Student: The target is a BACON domain-containing protein from Parabacteroides, possibly just one domain of it. Its site is a tyrosine-rich patch of strands and adjoining loops.

Target sequence: MPTVYIGKSQEDYSSGSSSINAPGGNATTTLYAYTKTGTPTSYSWNAEFYGECDRWYTYPSGNRLDVSVYLNSQHYGGYLRITCAMYNGSSLIGTATYYLNVNP

Starting nanobody: QVQLVESGGGLVQAGGSLRLSCAASGSNFRFYVMGWYRQAPGKQREVVATSFDTGITEYADSVKGRFTISRDNDKNTVDLQMNNLKPEDTADYYCRAMAPGRGSRSPSYWGQGTQVTVSS

In silico complex, binder last:
């Protein structure tokens, strides 16, 4: 079990990726940042896209990240690389990385 | 800008193996997410295997345990070892390079494809 991770639930610590299907429309998912022990005092989220996605947005709130994507059905999609740096006060606990596969 | 050239396709009997290779031009290869995709006649192009810039790999369910993606950042290559081939693996196979970006899009590039035919 990693010190820090991102997943769809607390039990989802080993996947490191999941898929979202957006065939010619909007699709949404929710991700959470976790630590193995303790509770972070703050979270710093970042995302960048690899490939094609017509629109995407992230909406951070503490350990929660809501993701919205829109993919034109003629595009092949790609991967949204999501990171979260987690802190205890000013001390960095760690940075977790997660890939969201955006499918047409 | 990157150029991708696939090789290694051909005709093979069911149960056989092929190794596809994708050679990439340019100096930023180590930062790309690299993928192999395939397109059978009359079907949409689908992802087969992905090699993330971090070293993580991901596979379509239909090829898990049979296909292995590997990359060599020194040679700027990404290969697909295909074992225990089945007639349903018959398709044009395409290499894709996906550069990082912010905002709505990042550059991605495709090779010309290499054809794999698996006969029964």
């Amino acid at each position: 079990m990693p010190t820090v991770y991102i997943g769809k639930s607390q039990e989802d610590y080993s996947s490191g990726s999941s898929s979202i299907n957006a065939p010619g429309g909007n699709a949404t998912t929710t991700l959470y940042a976790y630590t193995k022990t303790g509770t972070p005092t703050s979270y710093s989220w970042n995302a960048e896209f690899y490939g094609e996605c017509d629109r995407w947005y992230t909406y951070p709130s503490g350990n929660r990240l809501d993701v919205s994507v829109y993919l034109n059905s003629q595009h092949y999609g790609g991967y949204l690389r999501i990171t979260c740096a987690m802190y205890n006060g000013s001390s960095l606990i760690g940075t977790a990385t997660y890939y969201l596969n955006v499918n047409p | 800008q990157v150029q991708l050239v696939e090789s290694g396709g051909g005709l093979v009997q069911a149960g056989g193996s092929l190794r596809l290779s994708c050679a990439a031009s340019g100096s930023n290869f180590r930062f790309y997410v690299m993928g192999w995709y395939r397109q059978a006649p009359g079907k949409q192009r689908e992802v087969v295997a992905t090699s993330f810039d971090t070293g993580i790999t991901e596979y379509a369910d239909s090829v898990k345990g049979r296909f292995t993606i590997s990359r060599d950042n020194d040679k700027n290559t990404v290969d697909l070892q295909m074992n225990n081939l089945k007639p349903e693996d018959t398709a044009d196979y395409y290499c894709r390079a996906m550069a990082p970006g912010r905002g709505s899009r990042s550059p991605s590039y495709w090779g010309q494809g290499t054809q794999v035919t698996v006969s029964s």

How do they meet?

Tutor: All structures and binding effects here are computed, and only experiments could confirm them. Numbering is sequential along each chain, with no antibody scheme.

The binder's Val33 in CDR1 and Met98 in CDR3 lie against target Tyr50 and Tyr79. CDR2 reaches target Tyr79, Tyr99 and Ser17, while framework Arg45 and Trp110 meet target Tyr76.

Student: What happens with Thr50→Arg and Arg102→Asn in the binder?

Tutor: This variant scores far below the start, which remains the incumbent, our best design so far. Thr50 in CDR2 rests on target Tyr79 and hydrogen-bonds to it, whereas Arg102 only grazes target Glu48. The variant cannot be placed reliably, but a long arginine may crowd the tyrosine.

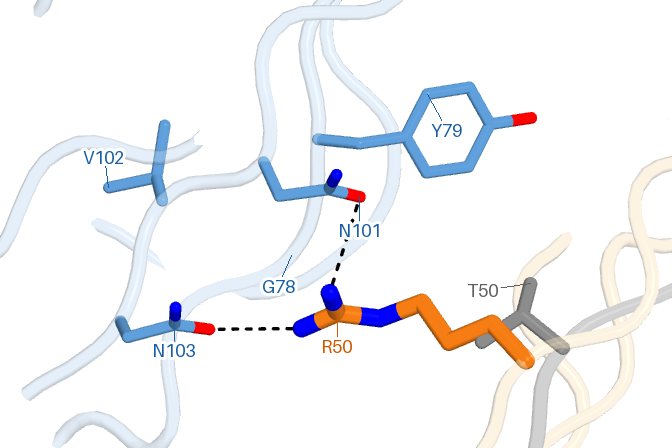
Thr50→Arg near target Tyr79 and Asn101, with the old side chain gray, the new one orange and target residues blue. Each close-up shows one of several predicted models, with close polar atoms joined by dashes; some don't hold up in repeat predictions, and the text doesn't count them.

Student: And Met98→Ile with Ala99→Arg?

Tutor: That is a predicted loss. Met98 spans target Tyr50, Gly51 and Tyr79, while Ala99 makes little contact. Branched isoleucine may fit less well than flexible methionine, though the new arrangement is uncertain and the substitutions are not separated.

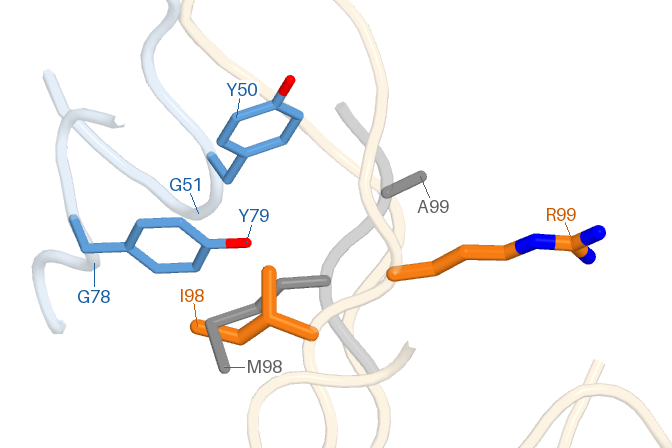
Met98→Ile and Ala99→Arg with target Tyr50, Gly51 and Tyr79.

Student: What about Ser108→Pro?

Tutor: It is expected to hurt. This CDR3 serine only brushes target Gly51 and Glu52. No dependable structure emerges, but proline could restrict the loop's shape.

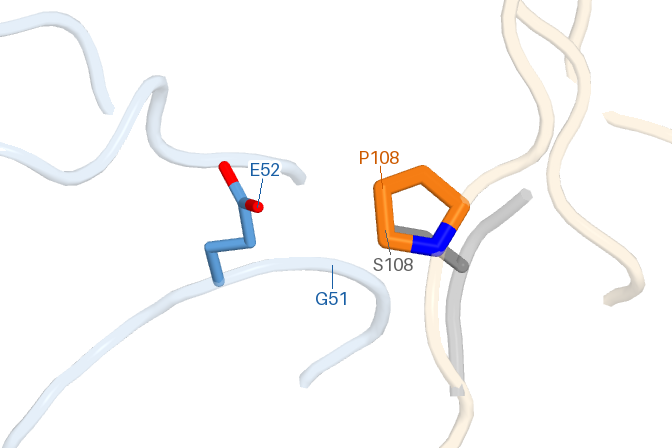
Ser108→Pro beside target Gly51 and Glu52.

Student: How do Ala99→Thr and Ser104→Pro fare?

Tutor: Predicted affinity is lower. Both original CDR3 residues touch the target only lightly, Ser104 around target Asp54 and Trp56. With the variant's placement unresolved, the contacts do not explain the loss.

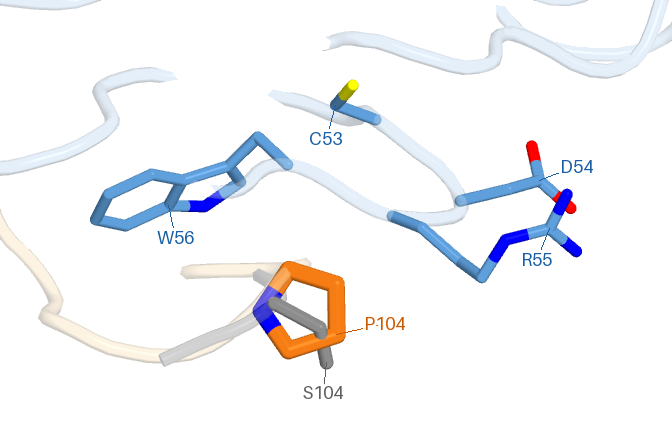
Ser104→Pro near target Cys53, Asp54 and Trp56.

Student: What does Asp53→Gly do?

Tutor: It scores below the incumbent. Asp53 in CDR2 hydrogen-bonds to target Tyr99. Glycine has no side chain and may also loosen the loop, although there is no trustworthy model to show this.

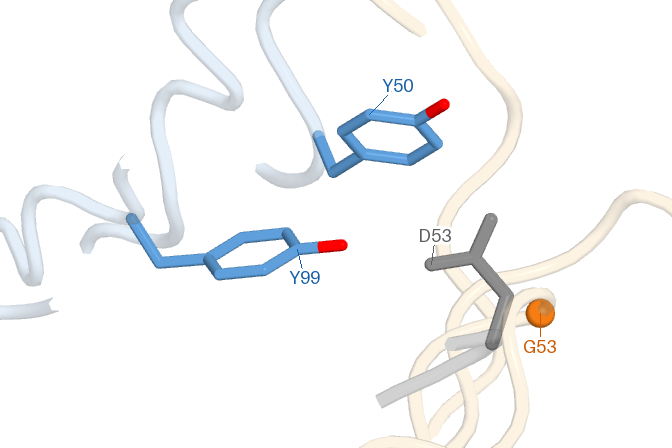
Asp53→Gly with target Tyr50 and Tyr99.

Student: And Val33→Ile?

Tutor: This is a predicted gain, and it becomes the incumbent. Isoleucine keeps valine's contacts with target Tyr50 and Tyr79 and also reaches Tyr99, so its extra carbon seems to fill space among the rings. Nearby, binder Asp53 gains a salt bridge to target Arg81, and binder Thr54 a hydrogen bond to target Tyr99.

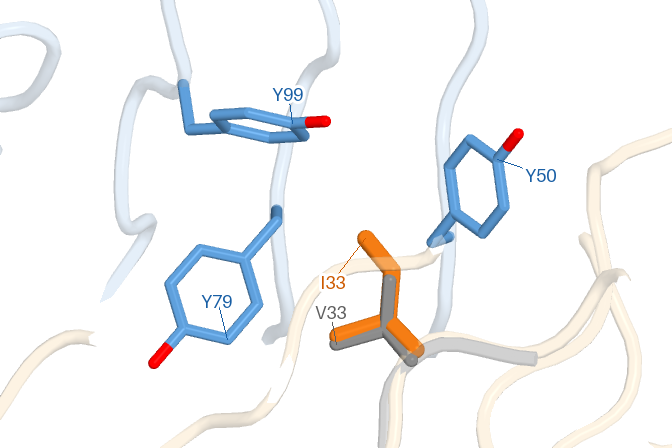
Val33→Ile among target Tyr50, Tyr79 and Tyr99.

Student: On that background, what of Thr50→Arg, Pro100→Lys and Arg105→Lys?

Tutor: Together they are predicted to be very damaging, and the binding geometry is unclear. They replace the threonine at target Tyr79 and the proline lying against target Glu48 and Tyr50; Arg105 has no stable contact in the incumbent. Long, charged side chains may be poor replacements for those compact residues.

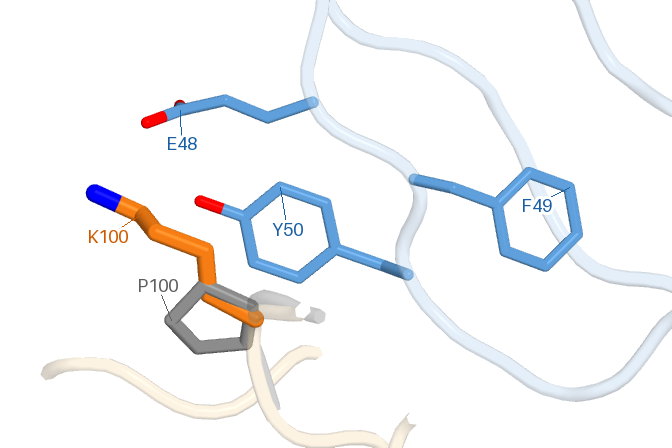
Pro100→Lys beside target Glu48, Phe49 and Tyr50.

Student: What about Met98→Asn alone?

Tutor: It scores far below the incumbent. No convincing complex results, but a short polar amide probably cannot reproduce methionine's nonpolar contact with target Tyr50, Gly51 and Tyr79.

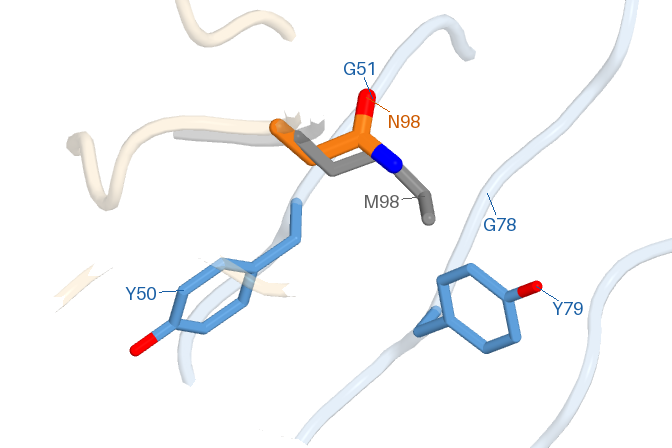
Met98→Asn with target Tyr50, Gly51 and Tyr79.

Student: And Glu58→Ile with Met98→Ala?

Tutor: The predicted loss is large. Isoleucine cannot supply the side-chain hydrogen bond from CDR2's Glu58 to target Ser17, and alanine would leave much of methionine's space empty. Either could matter, and the variant's position on the target is uncertain.

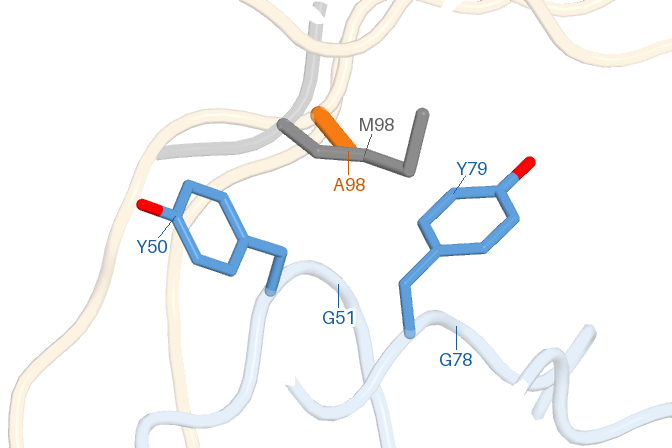
Met98→Ala near target Tyr50, Gly51 and Tyr79.

Student: How about Glu58→Val with Ala99→Trp?

Tutor: Predicted affinity is much lower. Val58 trades the bond to target Ser17 for contact with Tyr99, while the tryptophan merely skims target Tyr50. New contacts appear, including a salt bridge from binder Arg96 to target Glu52. However, Ile33 leaves target Tyr79 and Tyr99, and Asp53 loses its bond to the latter. Those central losses apparently outweigh the additions.

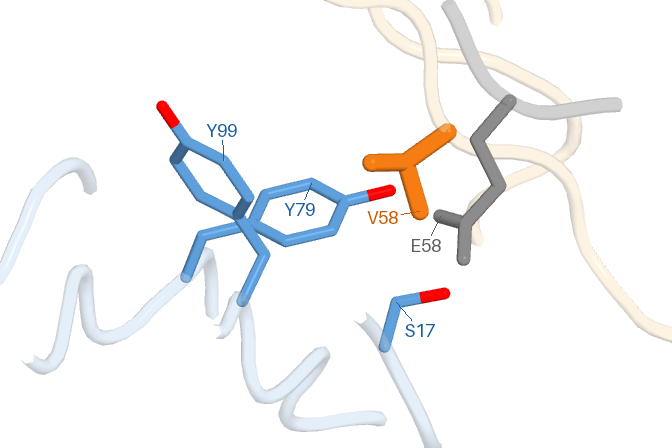
Glu58→Val with target Ser17, Tyr79 and Tyr99.

Student: What do Ala99→Arg and Arg102→Asn do together?

Tutor: They are expected to help, and both are carried forward. Where alanine made only glancing contact, Arg99 forms a backbone-to-backbone hydrogen bond with target Gly51. Position 102 has no lasting contact either way. Binder Arg96 gains a salt bridge to target Glu52, and Pro107 settles against target Gly51 and Glu52, while binder Ser104 and Ser106 lose bonds to the target's backbone. This suggests that CDR3 shifts. Both substitutions appeared earlier in losing variants, so a combined result need not describe each member.

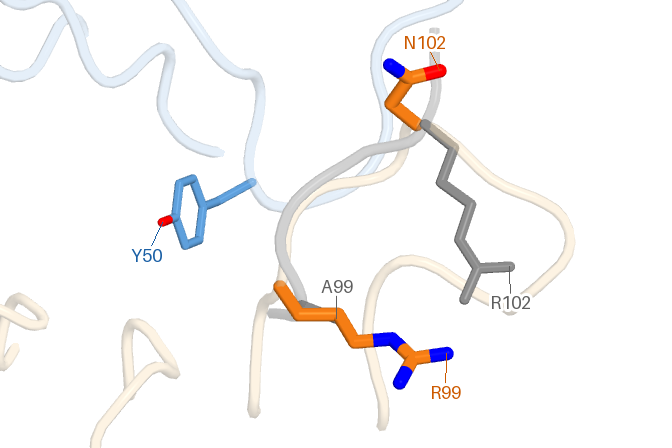
Ala99→Arg and Arg102→Asn, shown with target Tyr50.

Student: And Phe31→Leu, Gly101→Lys and Ser104→Asp?

Tutor: The trio scores above the incumbent and replaces it. Position 31 in CDR1 still just grazes target Tyr50, Lys101 gives up glycine's backbone bond to target Phe49, and position 104 remains without a steady partner. Arg99's bond to target Gly51 also goes, as do the contacts of Pro107 and Ser108 with target Glu52. The contacts do not account for this gain.

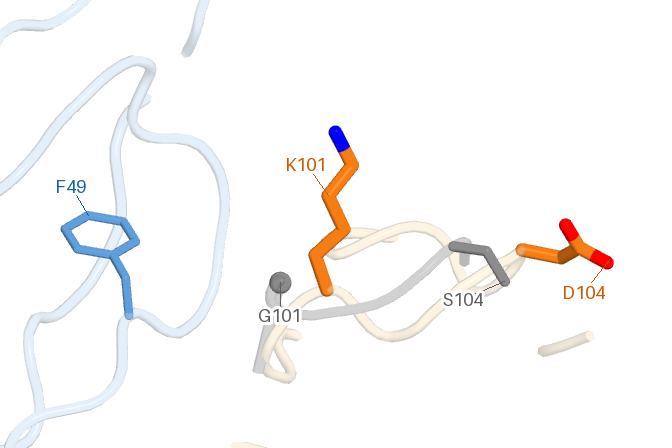
Gly101→Lys and Ser104→Asp, shown with target Phe49.

Student: What about Ile33→Leu, Met98→Ile and Arg99→Trp?

Tutor: That brings a large predicted loss, with no reliable placement. Ile33 and Met98 both fit against the target's tyrosines, and their replacements are still hydrophobic, so shape may matter. The bulky tryptophan could also contribute.

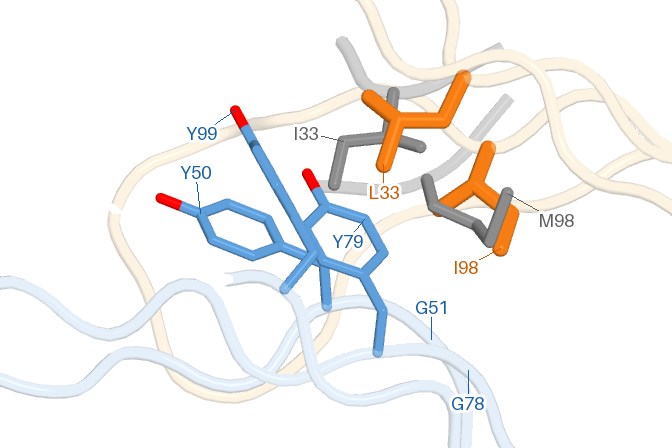
Met98→Ile and Ile33→Leu among target Tyr50, Tyr79 and Tyr99.

Student: How does Asp53→Arg fare?

Tutor: It is predicted to be strongly damaging. Aspartate pairs with target Arg81 and hydrogen-bonds to Tyr99. Arginine instead lies against target Tyr50 and bonds to it, but puts positive charge near Arg81, and binder Thr54 loses its bond to target Tyr99. Despite some restored CDR3 contacts, exchanging attraction for repulsion probably dominates.

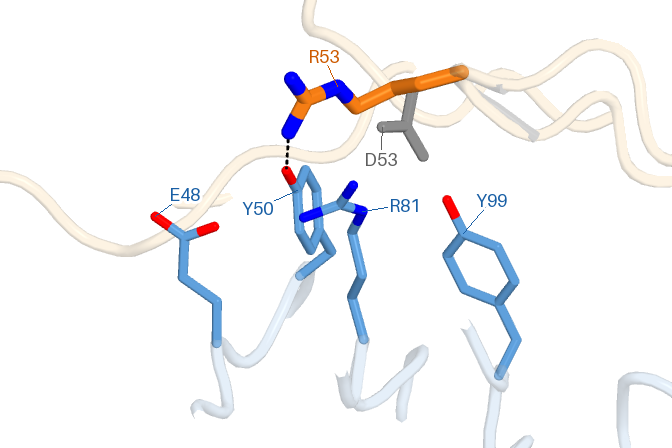
Asp53→Arg with target Tyr50, Arg81 and Tyr99.

Student: And Ser108→Gly?

Tutor: This variant scores far below the incumbent. Serine lightly touches target Gly51 and Glu52, and glycine only the latter. Binder Pro107 comes away from target Gly51, although Arg105 gains a salt bridge to target Asp54. Added flexibility may unsettle CDR3, since the direct contacts seem too slight to explain the drop.

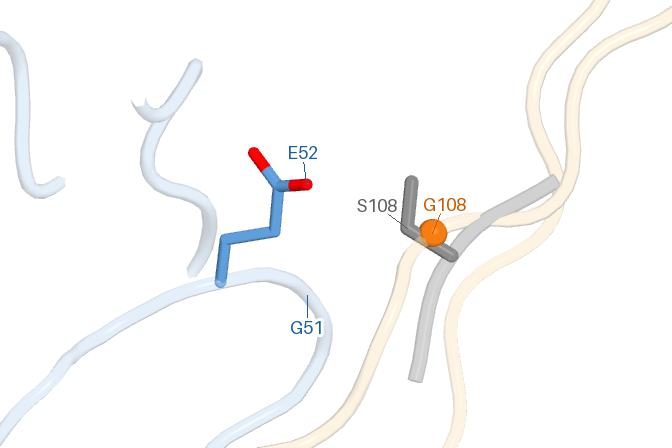
Ser108→Gly beside target Gly51 and Glu52.

Student: What of Ile33→Met, Thr50→Phe and Arg99→Glu?

Tutor: They are expected to hurt badly. The set alters the side chain among the target's tyrosines, removes the hydroxyl at target Tyr79 and reverses a CDR3 charge. Without a credible structure, I cannot single out a cause.

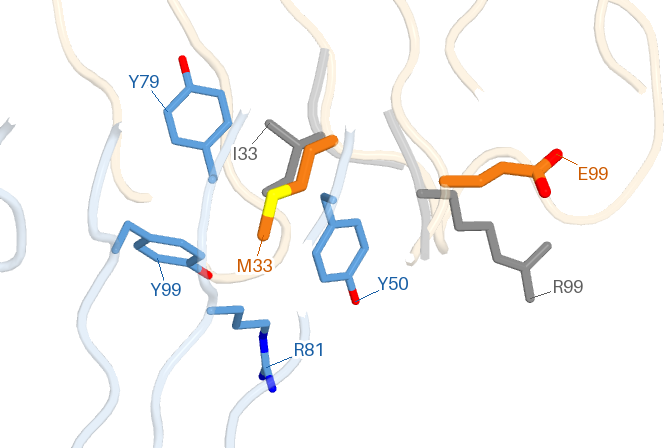
Ile33→Met and Arg99→Glu with target Tyr50, Tyr79, Arg81 and Tyr99.

Student: What if Ile33→Val restores the starting residue?

Tutor: Predicted affinity is far lower. The complex is no longer modelled with confidence, but valine plausibly loses isoleucine's reach to target Tyr99. That agrees with the earlier gain from the opposite substitution.

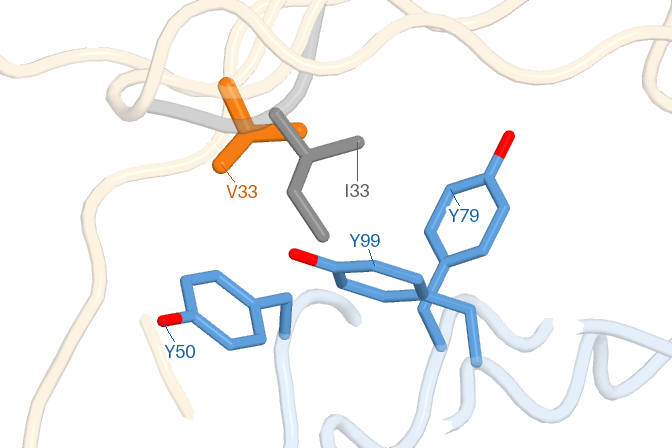
Ile33→Val among target Tyr50, Tyr79 and Tyr99.

Student: And Arg99→Glu by itself?

Tutor: It gives a large predicted loss. Neither residue does more than brush the target around Phe49 and Tyr50. However, binder Arg96 loses its salt bridge to target Glu52 and Pro107 leaves target Gly51, while Gly103 and Ser106 gain backbone bonds to target Trp56 and Gly51, respectively. The charge reversal may act indirectly, by rearranging the loop.

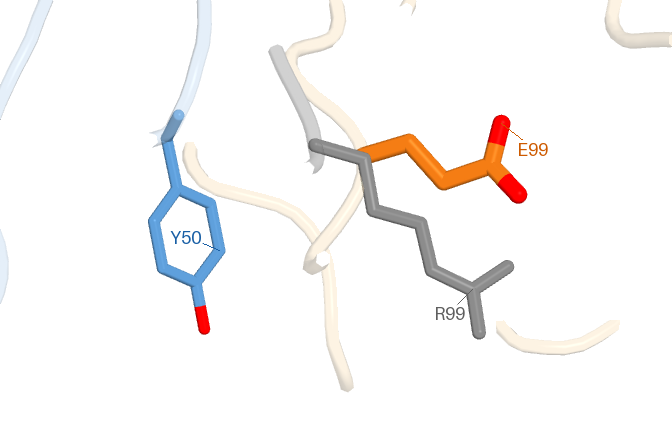
Arg99→Glu near target Tyr50.

Student: What about Asp53→Val, Pro100→Phe and Lys101→Ala?

Tutor: The variant scores far below the incumbent. Valine cannot keep the salt bridge to target Arg81, and phenylalanine may be too large for proline's place against target Glu48 and Tyr50. Lys101 has no persistent contact to lose. These are inferences, as the new pose is doubtful.

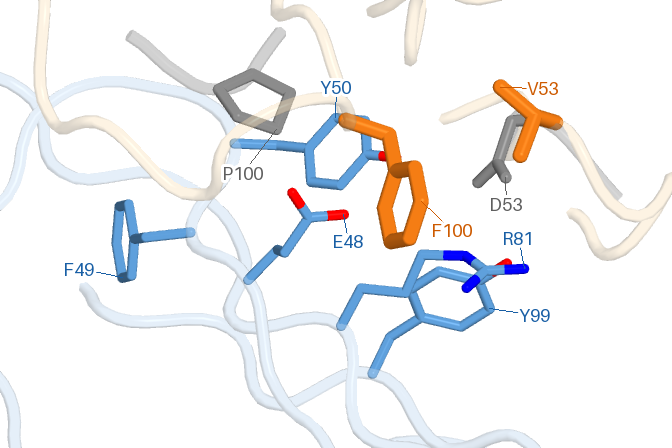
Pro100→Phe and Asp53→Val, overlaid on the earlier design's pose, with target Glu48, Tyr50, Arg81 and Tyr99.

Student: Which design is best overall?

Tutor: It is the one carrying Phe31→Leu, Val33→Ile, Ala99→Arg, Gly101→Lys, Arg102→Asn and Ser104→Asp. It scores far above the start, with moderate confidence in its predicted interface.

Final sequence: QVQLVESGGGLVQAGGSLRLSCAASGSNFRLYIMGWYRQAPGKQREVVATSFDTGITEYADSVKGRFTISRDNDKNTVDLQMNNLKPEDTADYYCRAMRPKNGDRSPSYWGQGTQVTVSS

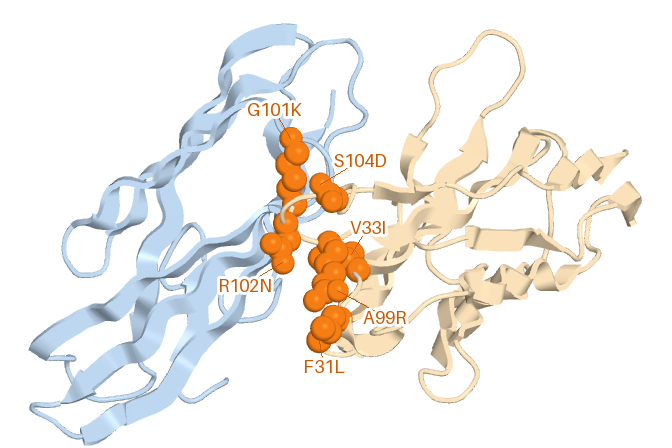
The whole final complex, with the target pale blue, the binder pale orange and side chains that differ from the start as orange spheres.

Student: So what does this target want from a binder?

Tutor: The predictions favor closely fitted nonpolar side chains against target Tyr50, Tyr79 and Tyr99, especially binder Ile33 and Met98, flanked by Phe52 and Pro100. Polar partners surround that core: Thr50 for target Tyr79, acidic Asp53 for target Arg81, Thr54 for target Tyr99, Glu58 for target Ser17 and basic Arg96 for target Glu52. Support is most direct at binder positions 33, 53 and 98; the others rest on modelled contacts or combined substitutions.

In CDR3, the predictions also favor keeping Arg99 and Ser108, perhaps for loop shape. They argue against shortening Ile33, a short polar residue at 98, glycine or positive charge at 53, glutamate at 99, proline or glycine at 108 and, less certainly, bulk at 50.